The target was Expansin-like protein 3 from Dictyostelium discoideum, specifically its Expansin-like EG45 domain.

Target sequence: AGNCGFEKLNGPLGPGNYMIAALGSKLYQNGAQCGQCFKISNSKNASVTVMATDSCHDAGYCQRDNHFDLSPAAFSILGPQSQGVLDGLSYVKVPCEVSGN

Starting binder sequence: SSEALRRFLAAKRKVRRQMRRLKRMIENGASEEEIQDQATKIIKSVFEAQQKFASLGLAKTTEELENEAEDFFEKNAPDMVEFGVSVRQKKQ

Predicted structure:
């Protein structure tokens, strides 16, 4: 489920295994960025492309400029899950991948 | 240090130019392979820009230089590559 109104992600792998993100309030723009894809990169040349499917609401991180709550699968590409939060990354908007192969 | 700042700003402009090229390639129907190759170049250029940004910290604190560079970058190339990104693991 997500605030973008997409159908529930009930596949056999569950939503935690999809490359998806909840956008912080400033990125969310009242849903304007729903369905857009973002390639997020860290300083070690690792990156993950995620689709925006939700908004993030809390008063802390979600109010930062350029904040993403990532699914566990997407987060693990960028850093150890034990860190919980990573800073100093970058992103660029990209076309969503449509490749089947 | 003004040379280092100039090189950092040039790296940021290069990223912006490469992103505009990617957008045009998509609009013109470029192949998936071509798009992935261009995306790879952009990622490397972003990494290089981040490295040049970090090297600016030799004379000032890293935080001070990061703030100055982010402010300048935001004013000059805000629509293509965004820095200062935080990510948090969403609990399932």
């Amino acid at each position: 489920a997500g605030n973008c109104g997409f159908e529930k992600l009930n596949g056999p792998l569950g939503p935690g295994n999809y490359m998806i993100a909840a956008l912080g309030s400033k990125l969310y723009q009242n849903g304007a960025q729903c369905g857009q894809c973002f390639k997020i990169s860290n300083s070690k040349n690792a990156s993950v492309t995620v689709m925006a499917t939700d908004s993030c609401h809390d008063a802390g991180y979600c109010q930062r400029d350029n904040h993403f709550d990532l699914s566990p699968a997407a987060f693990s590409i960028l850093g150890p899950q034990s860190q919980g939060v990573l800073d100093g990354l970058s992103y660029v908007k990209v076309p969503c991948e449509v490749s089947g192969n | 240090s003004s040379e280092a700042l100039r090189r950092f700003l040039a790296a940021k402009r290069k990223v912006r130019r490469q992103m505009r090229r990617l957008k045009r390639m998509i609009e013109n129907g470029a192949s998936e392979e071509e798009i992935q190759d261009q995306a790879t170049k952009i990622i490397k250029s972003v990494f290089e820009a981040q490295q040049k940004f970090a090297s600016l910290g030799l004379a000032k604190t890293t935080e001070e230089l990061e703030n100055e560079a982010e402010d300048f970058f935001e004013k000059n190339a805000p629509d293509m590559v965004e820095f200062g990104v935080s990510v948090r693991q969403k609990k399932q």

All structures were generated by modelling, and effects on binding were predicted from them rather than measured.

## Mutant 1: positions 79 and 90

Swapping the binder's aspartate 79 to glycine and lysine 90 to arginine gave a large predicted gain. Asp79, in a loop, had made no steady contact, and Gly79 only grazed target Tyr91 and Lys93. Arg90 kept the lysine's contacts, including a salt bridge to target Asp54.

The binder shifted, bringing its second helix against target Leu89, Ser90 and Val94. A more flexible loop may have allowed this, but the swaps were not tested separately here. This mutant became the parent.

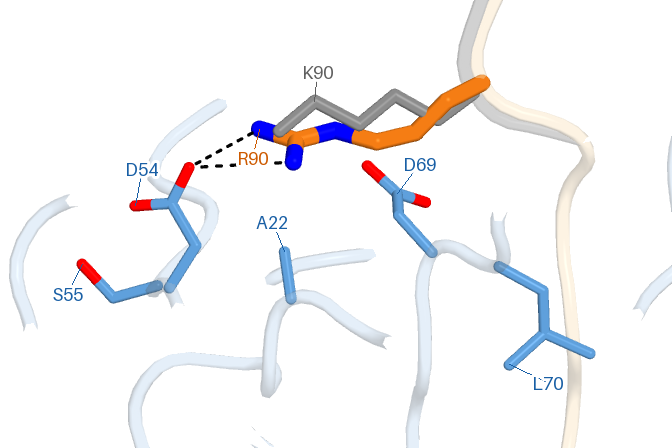
Lysine 90 to arginine near target Asp54, Asp69 and Leu70, with the old side chain gray, the new one orange and target residues blue. The close-ups each come from a single predicted structure, whose polar contacts are dashed; the description keeps to bonds found in a majority of the models.

## Mutant 2: position 47

With phenylalanine 47 changed to leucine, the binder was predicted to bind more tightly. Both side chains reached from the second helix to target Ser41, Asn42, Ser43 and Ser90. Leucine lost touch with target Leu89, but binder Ala39 now met target Val92, and binder Lys44 met target Ser41 and Asn45. The smaller hydrophobic residue probably let the helix settle closer. Leu47 was carried forward.

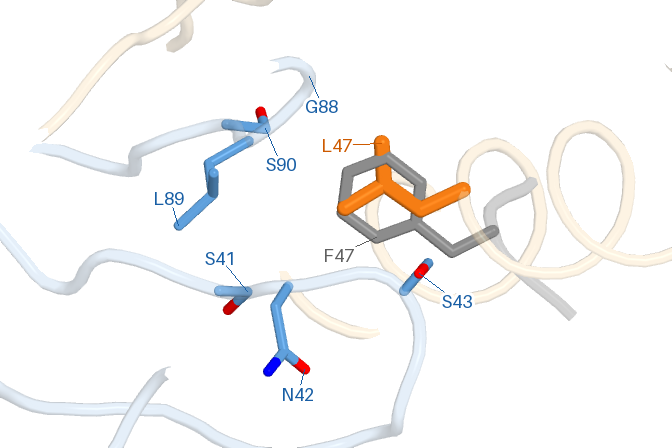
Phenylalanine 47 to leucine beside target Ser41, Ser43, Leu89 and Ser90.

## Mutant 3: positions 39, 79 and 85

Combining alanine 39 to methionine, glycine 79 to glutamate and valine 85 to proline was predicted to be severely damaging, and no reliable pose emerged. In the parent's strand, Val85 lay against target Phe68 and Tyr91 and shared backbone hydrogen bonds with target Gly88 and Leu89. Proline lacks an amide hydrogen and could break that pairing, though the other swaps may also have contributed. The parent was kept.

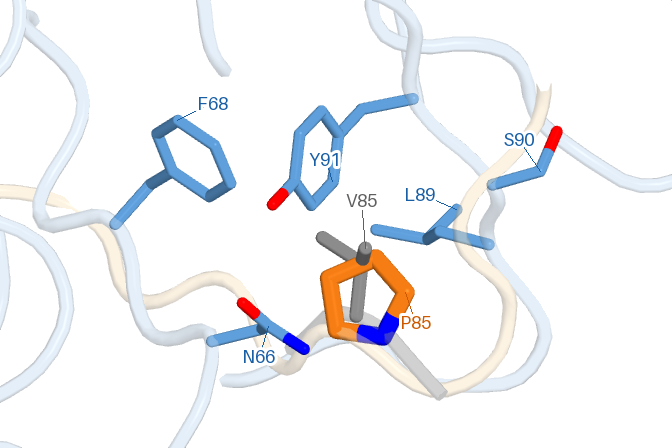
Valine 85 to proline, shown with target Phe68, Leu89 and Tyr91.

## Mutant 4: positions 40, 82 and 86

The calculation disfavored threonine 40 to aspartate, glutamate 82 to glutamine and serine 86 to arginine together. Asp40 gained a salt bridge to target Lys39, and Gln82 retained backbone pairing with target Tyr91. Arg86 bridged to target Asp87, but lost serine's hydrogen bonds to target His67 and approached the like-charged target Arg64. Repulsion, along with lost helix contacts at binder positions 36 and 39, may have outweighed the new bridges. The swaps were dropped.

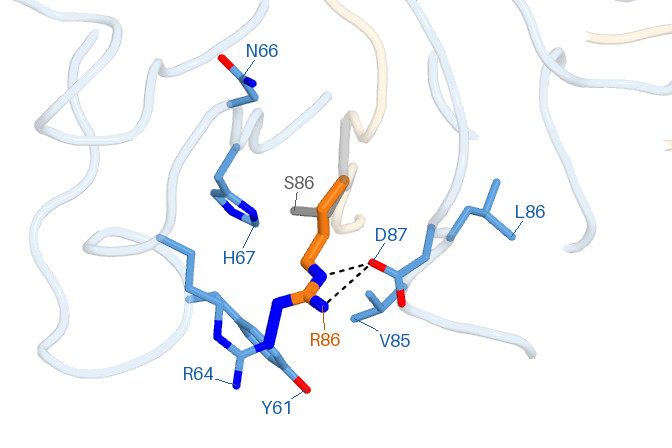
Serine 86 to arginine among target Arg64, His67 and Asp87.

## Mutant 5: position 47

Leucine 47 to glutamine alone caused a large predicted loss. Glutamine hydrogen-bonded to target Gly88 and Ser90 but gave up leucine's fit against target Ser41 and Asn42, while binder Gln36 and Ala39 lost contact with target Val92. New hydrogen bonds apparently could not replace a snug nonpolar fit, perhaps because an amide must shed water to enter an interface. Leu47 stayed.

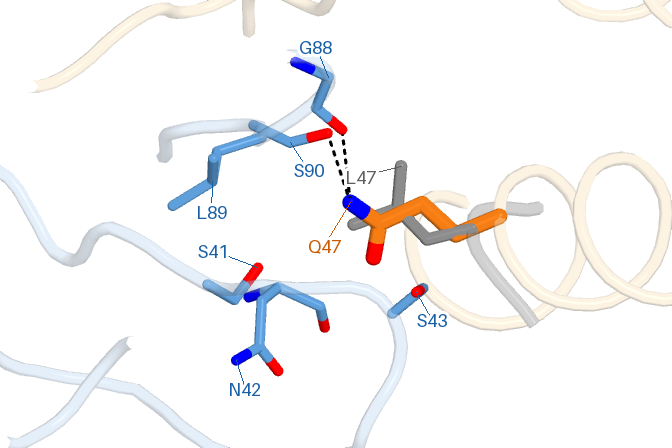
Leucine 47 to glutamine near target Ser43, Gly88 and Ser90.

## Mutant 6: positions 36 and 43

Glutamine 36 to methionine with isoleucine 43 to phenylalanine was predicted to be tolerated, without benefit. Met36 lost glutamine's hydrogen bond to target Lys93 but reached target Pro95, and Phe43 added target Ser41 and Tyr91 to isoleucine's contacts. Losses at binder Ala39 and Lys44 may have offset the wider coverage. The parent stood.

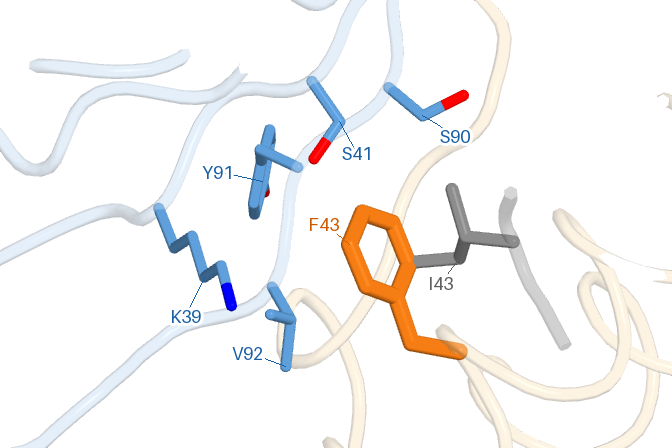
Isoleucine 43 to phenylalanine against target Ser41, Ser90, Tyr91 and Val92.

## Mutant 7: positions 33, 36 and 43

After swapping glutamate 33 to lysine, glutamine 36 to alanine and isoleucine 43 to valine, the modelled interface improved. Glu33 had lacked a steady partner, whereas Lys33 brushed target Pro95 and Glu97. Ala36 retained only target Val94, and Val43 only target Val92.

These sparser contacts do not readily explain the gain. Smaller side chains or a positive charge near target Glu97 might have helped, but no swap was isolated. All three entered the new parent.

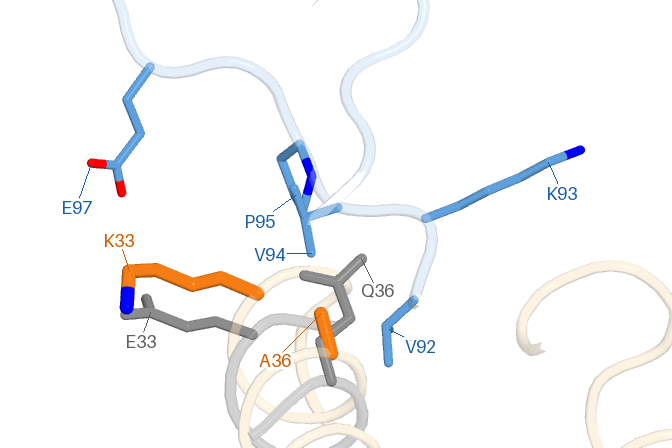
Glutamine 36 to alanine and glutamate 33 to lysine near target Val94, Pro95 and Glu97.

## Mutant 8: position 89

Glutamine 89 to threonine left predicted binding about the same. At the end of the binder strand, threonine lost target Pro72 and gained a hydrogen bond to target Gln81. Contact with target Phe75 and backbone pairing with target Gly84 survived, and may matter more. The swap was not adopted.

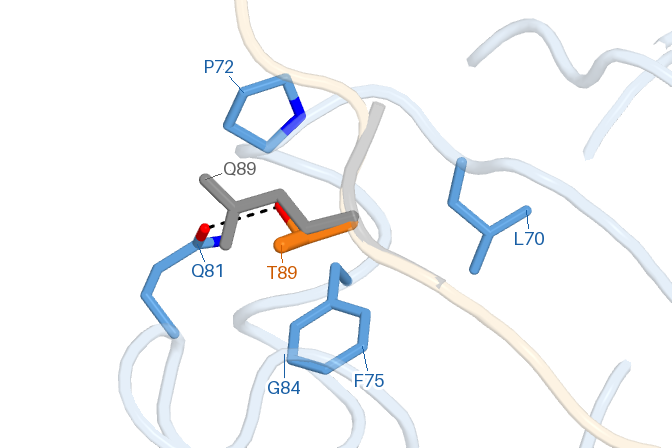
Glutamine 89 to threonine beside target Pro72, Phe75, Gln81 and Gly84.

## Mutant 9: position 90

Reverting arginine 90 to lysine was neutral in the calculation. Lysine no longer leaned on target Asp69 but preserved the salt bridge to target Asp54 and the backbone bond to target Leu70. This hints that Gly79 mattered more in the first mutant, although the background had since changed. The parent retained Arg90.

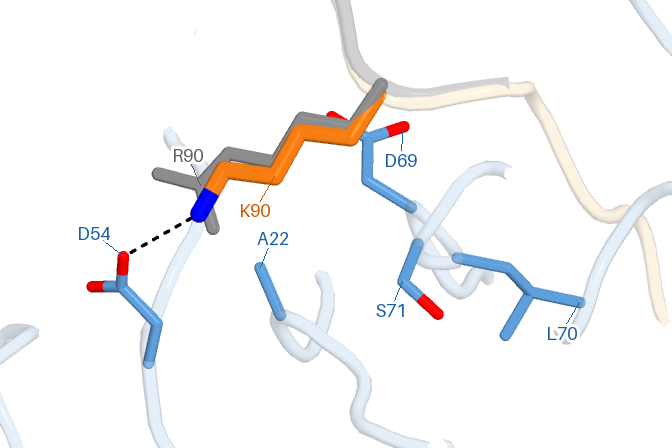
Arginine 90 to lysine near target Asp54, Asp69 and Leu70.

## Mutant 10: positions 89 and 90

Pairing glutamine 89 to phenylalanine with arginine 90 to tryptophan brought no clear predicted change. Phe89 covered much the same patch as glutamine. Trp90 gave up the salt bridge to target Asp54 but reached target Leu13, as did binder Gln92, possibly compensating. Neither swap was kept.

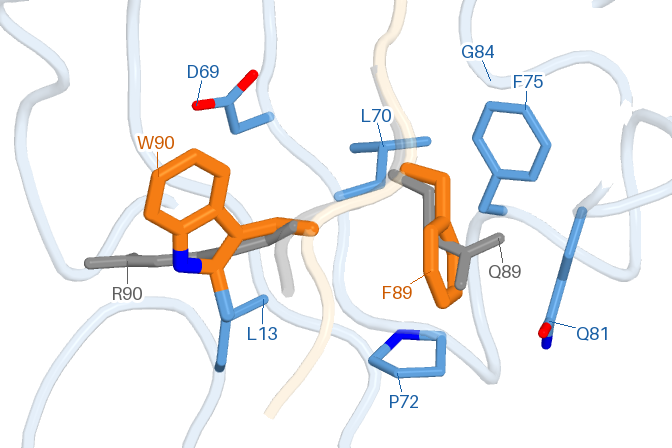
Glutamine 89 to phenylalanine and arginine 90 to tryptophan with target Leu13, Asp69, Pro72 and Phe75.

## Mutant 11: position 44

Lysine 44 to arginine was predicted to be tolerated. Arginine kept the hydrogen bond to target Ser47, lost target Ser41 and Asn45, and came near the positive target Lys39. A new salt bridge from binder Lys33 to target Glu97 may have balanced this. The parent was unchanged.

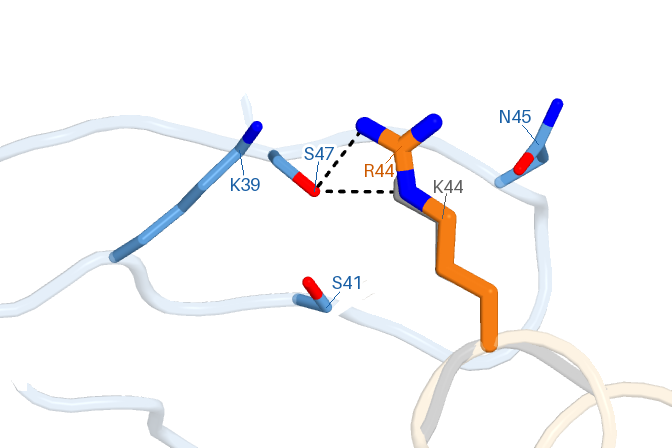
Lysine 44 to arginine near target Lys39, Asn45 and Ser47.

## Mutant 12: positions 36, 47 and 84

With alanine 36 to valine, leucine 47 to serine and glycine 84 to histidine, the modelled interface deteriorated. Val36 added target Pro95, but Ser47 held only target Ser43, and His84 lost glycine's backbone bond to target Leu89. Either a poorer helix fit, as with Gln47, or weakened strand pairing could be responsible. The mutant was discarded.

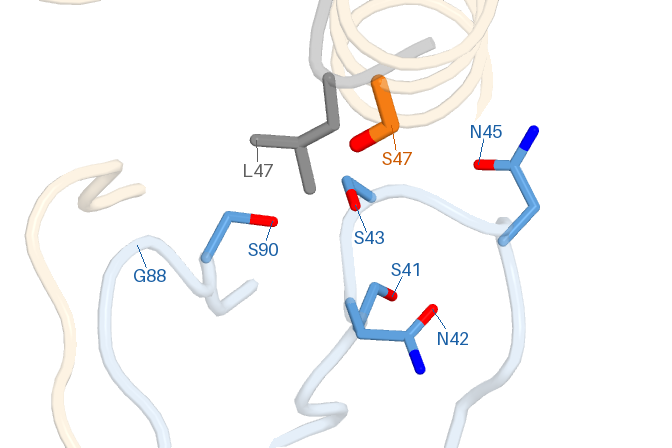
Leucine 47 to serine facing target Ser41, Asn42, Ser43 and Ser90.

## Mutant 13: positions 36 and 44

Alanine 36 to phenylalanine plus lysine 44 to leucine was neither favored nor disfavored by the calculation. Phe36 kept target Val94 and added target Lys39. Leu44 still touched target Asn45 but could not make lysine's hydrogen bonds, suggesting that these were dispensable or compensated. The parent remained.

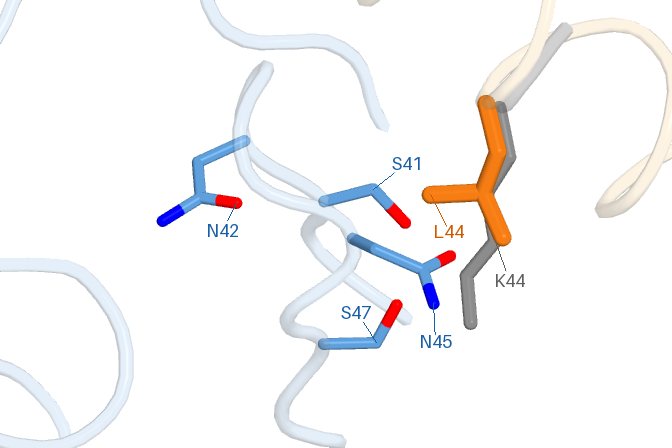
Lysine 44 to leucine beside target Ser41, Asn45 and Ser47.

## Mutant 14: position 32

Changing glutamate 32 to leucine made little difference to predicted binding. Both residues rested against target Pro95, so this helix position seemed indifferent to losing its charge. Glu32 was retained.

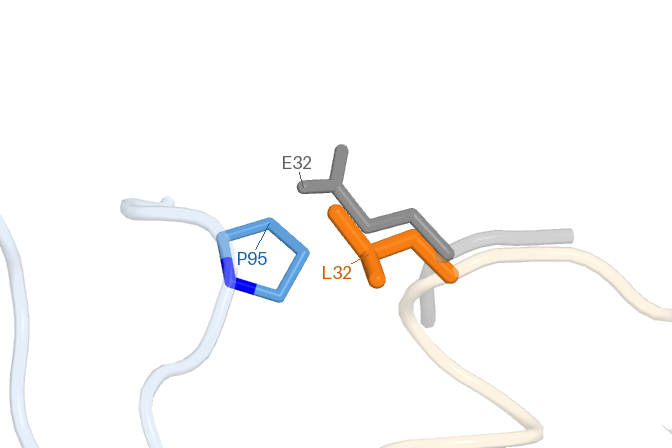
Glutamate 32 to leucine next to target Pro95.

## Mutant 15: position 86

Serine 86 to glutamate was predicted to bind about as well as the parent. Glutamate preserved the strand pairing, still hydrogen-bonded to target His67 and formed a salt bridge with target Arg64. The cost of desolvating a charge, or contacts lost elsewhere with target Pro72 and Leu78, may have cancelled the benefit. Ser86 stayed.

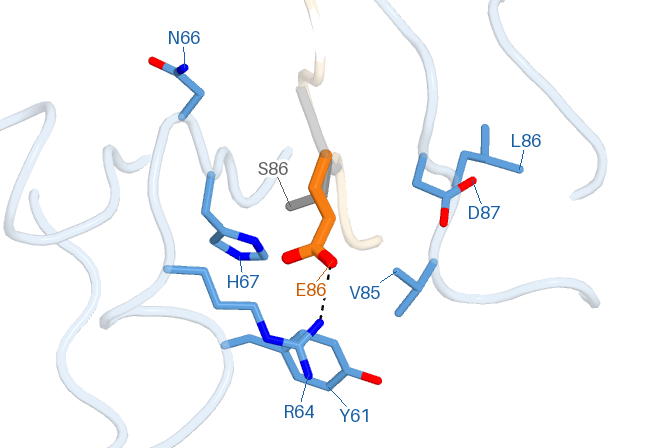
Serine 86 to glutamate among target Tyr61, Arg64 and His67.

## Mutant 16: positions 44, 82 and 83

The mutant combining lysine 44 to threonine, glutamate 82 to tyrosine and phenylalanine 83 to arginine was predicted to bind more weakly. Thr44 scarcely reached lysine's former partners. Tyr82 kept pairing with target Tyr91 but lost target Asn66 and Ser90, and Arg83 traded phenylalanine's contact with target Ser90 for a backbone hydrogen bond to target Asn66. Since position 44 had accepted other residues, the strand swaps are plausible but unproven causes. None was carried forward.

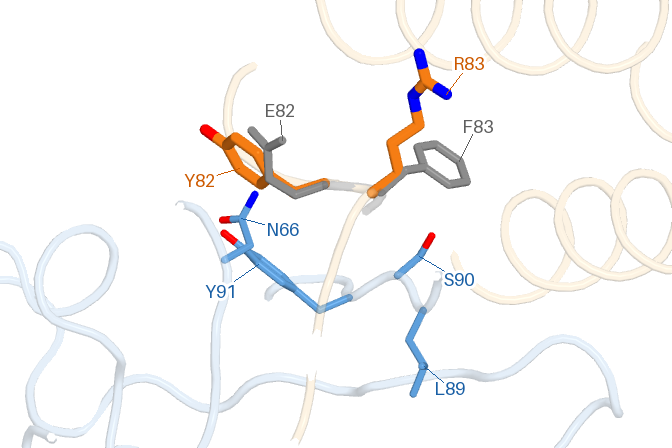
Glutamate 82 to tyrosine and phenylalanine 83 to arginine along target Asn66, Ser90 and Tyr91.

## Mutant 17: position 86

Serine 86 to phenylalanine produced neither a predicted gain nor a loss. The ring spread across target Tyr61, Arg64, His67, Val85 and Asp87, perhaps making up for serine's lost hydrogen bonds to His67. Strand pairing persisted, so bulk alone seemed acceptable here. The parent was kept.

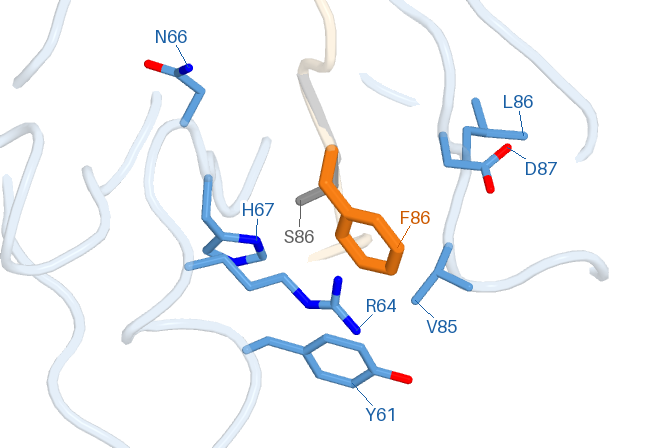
Serine 86 to phenylalanine amid target Tyr61, Arg64, His67, Val85 and Asp87.

## Mutant 18: position 86

Serine 86 to aspartate left the modelled interface on a par with the parent's. Aspartate retained serine's hydrogen bonds and added a salt bridge to target Arg64. As with glutamate, the charge pair may have repaid only the cost of displacing water. The swap was set aside.

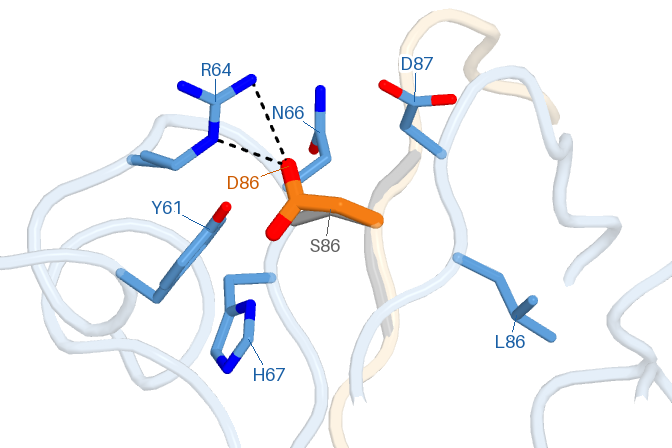
Serine 86 to aspartate near target Arg64, His67 and Asp87.

## The resulting design

Mutant 7 was the best overall and was predicted to bind far more tightly than the start. It differed by carrying Lys33, Ala36, Val43, Leu47, Gly79 and Arg90.

Final binder sequence: SSEALRRFLAAKRKVRRQMRRLKRMIENGASEKEIADQATKIVKSVLEAQQKFASLGLAKTTEELENEAEDFFEKNAPGMVEFGVSVRQRKQ

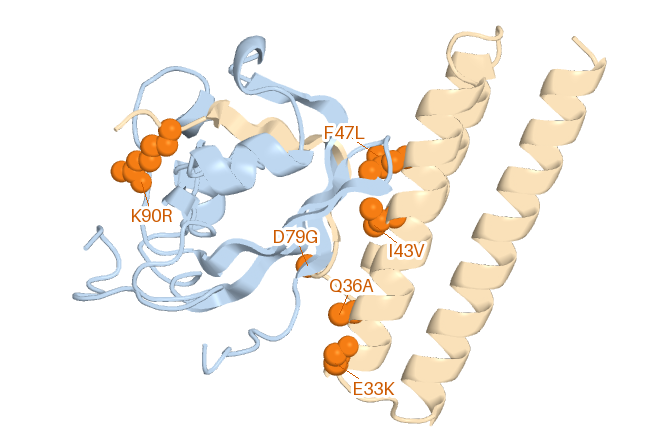
The final complex, with the target pale blue, the binder pale orange and side chains that differ from the start as orange spheres.

## What the predictions favor

The predictions favored a binder strand, around positions 82 to 89, whose backbone paired with the target's. Along it, Val85 and Val87 supplied nonpolar contact with target Phe68, Leu70, Phe75 and Leu89, and binder Arg88 formed salt bridges with target Asp58 and Asp69. Positions 87 and 88 were never varied, so their importance is inferred from contacts alone. Binder positions 86, 89 and 90 accepted varied side chains with strand pairing intact, but extra bulk or a new salt bridge there did not by itself bring a predicted gain.

On the binder helix, the clearest preference was for a medium-sized hydrophobic residue, leucine, at 47. Lys33, Ala36 and Val43 were favored as a group, as was the loop's Gly79 with Arg90, while positions 32 and 44 were permissive.

The predictions argued against a polar residue at binder position 47. Less certainly, because they came from combined swaps, they also argued against proline at 85, histidine at 84, replacing Glu82 and Phe83 together, and a positive charge at 86 beside target Arg64.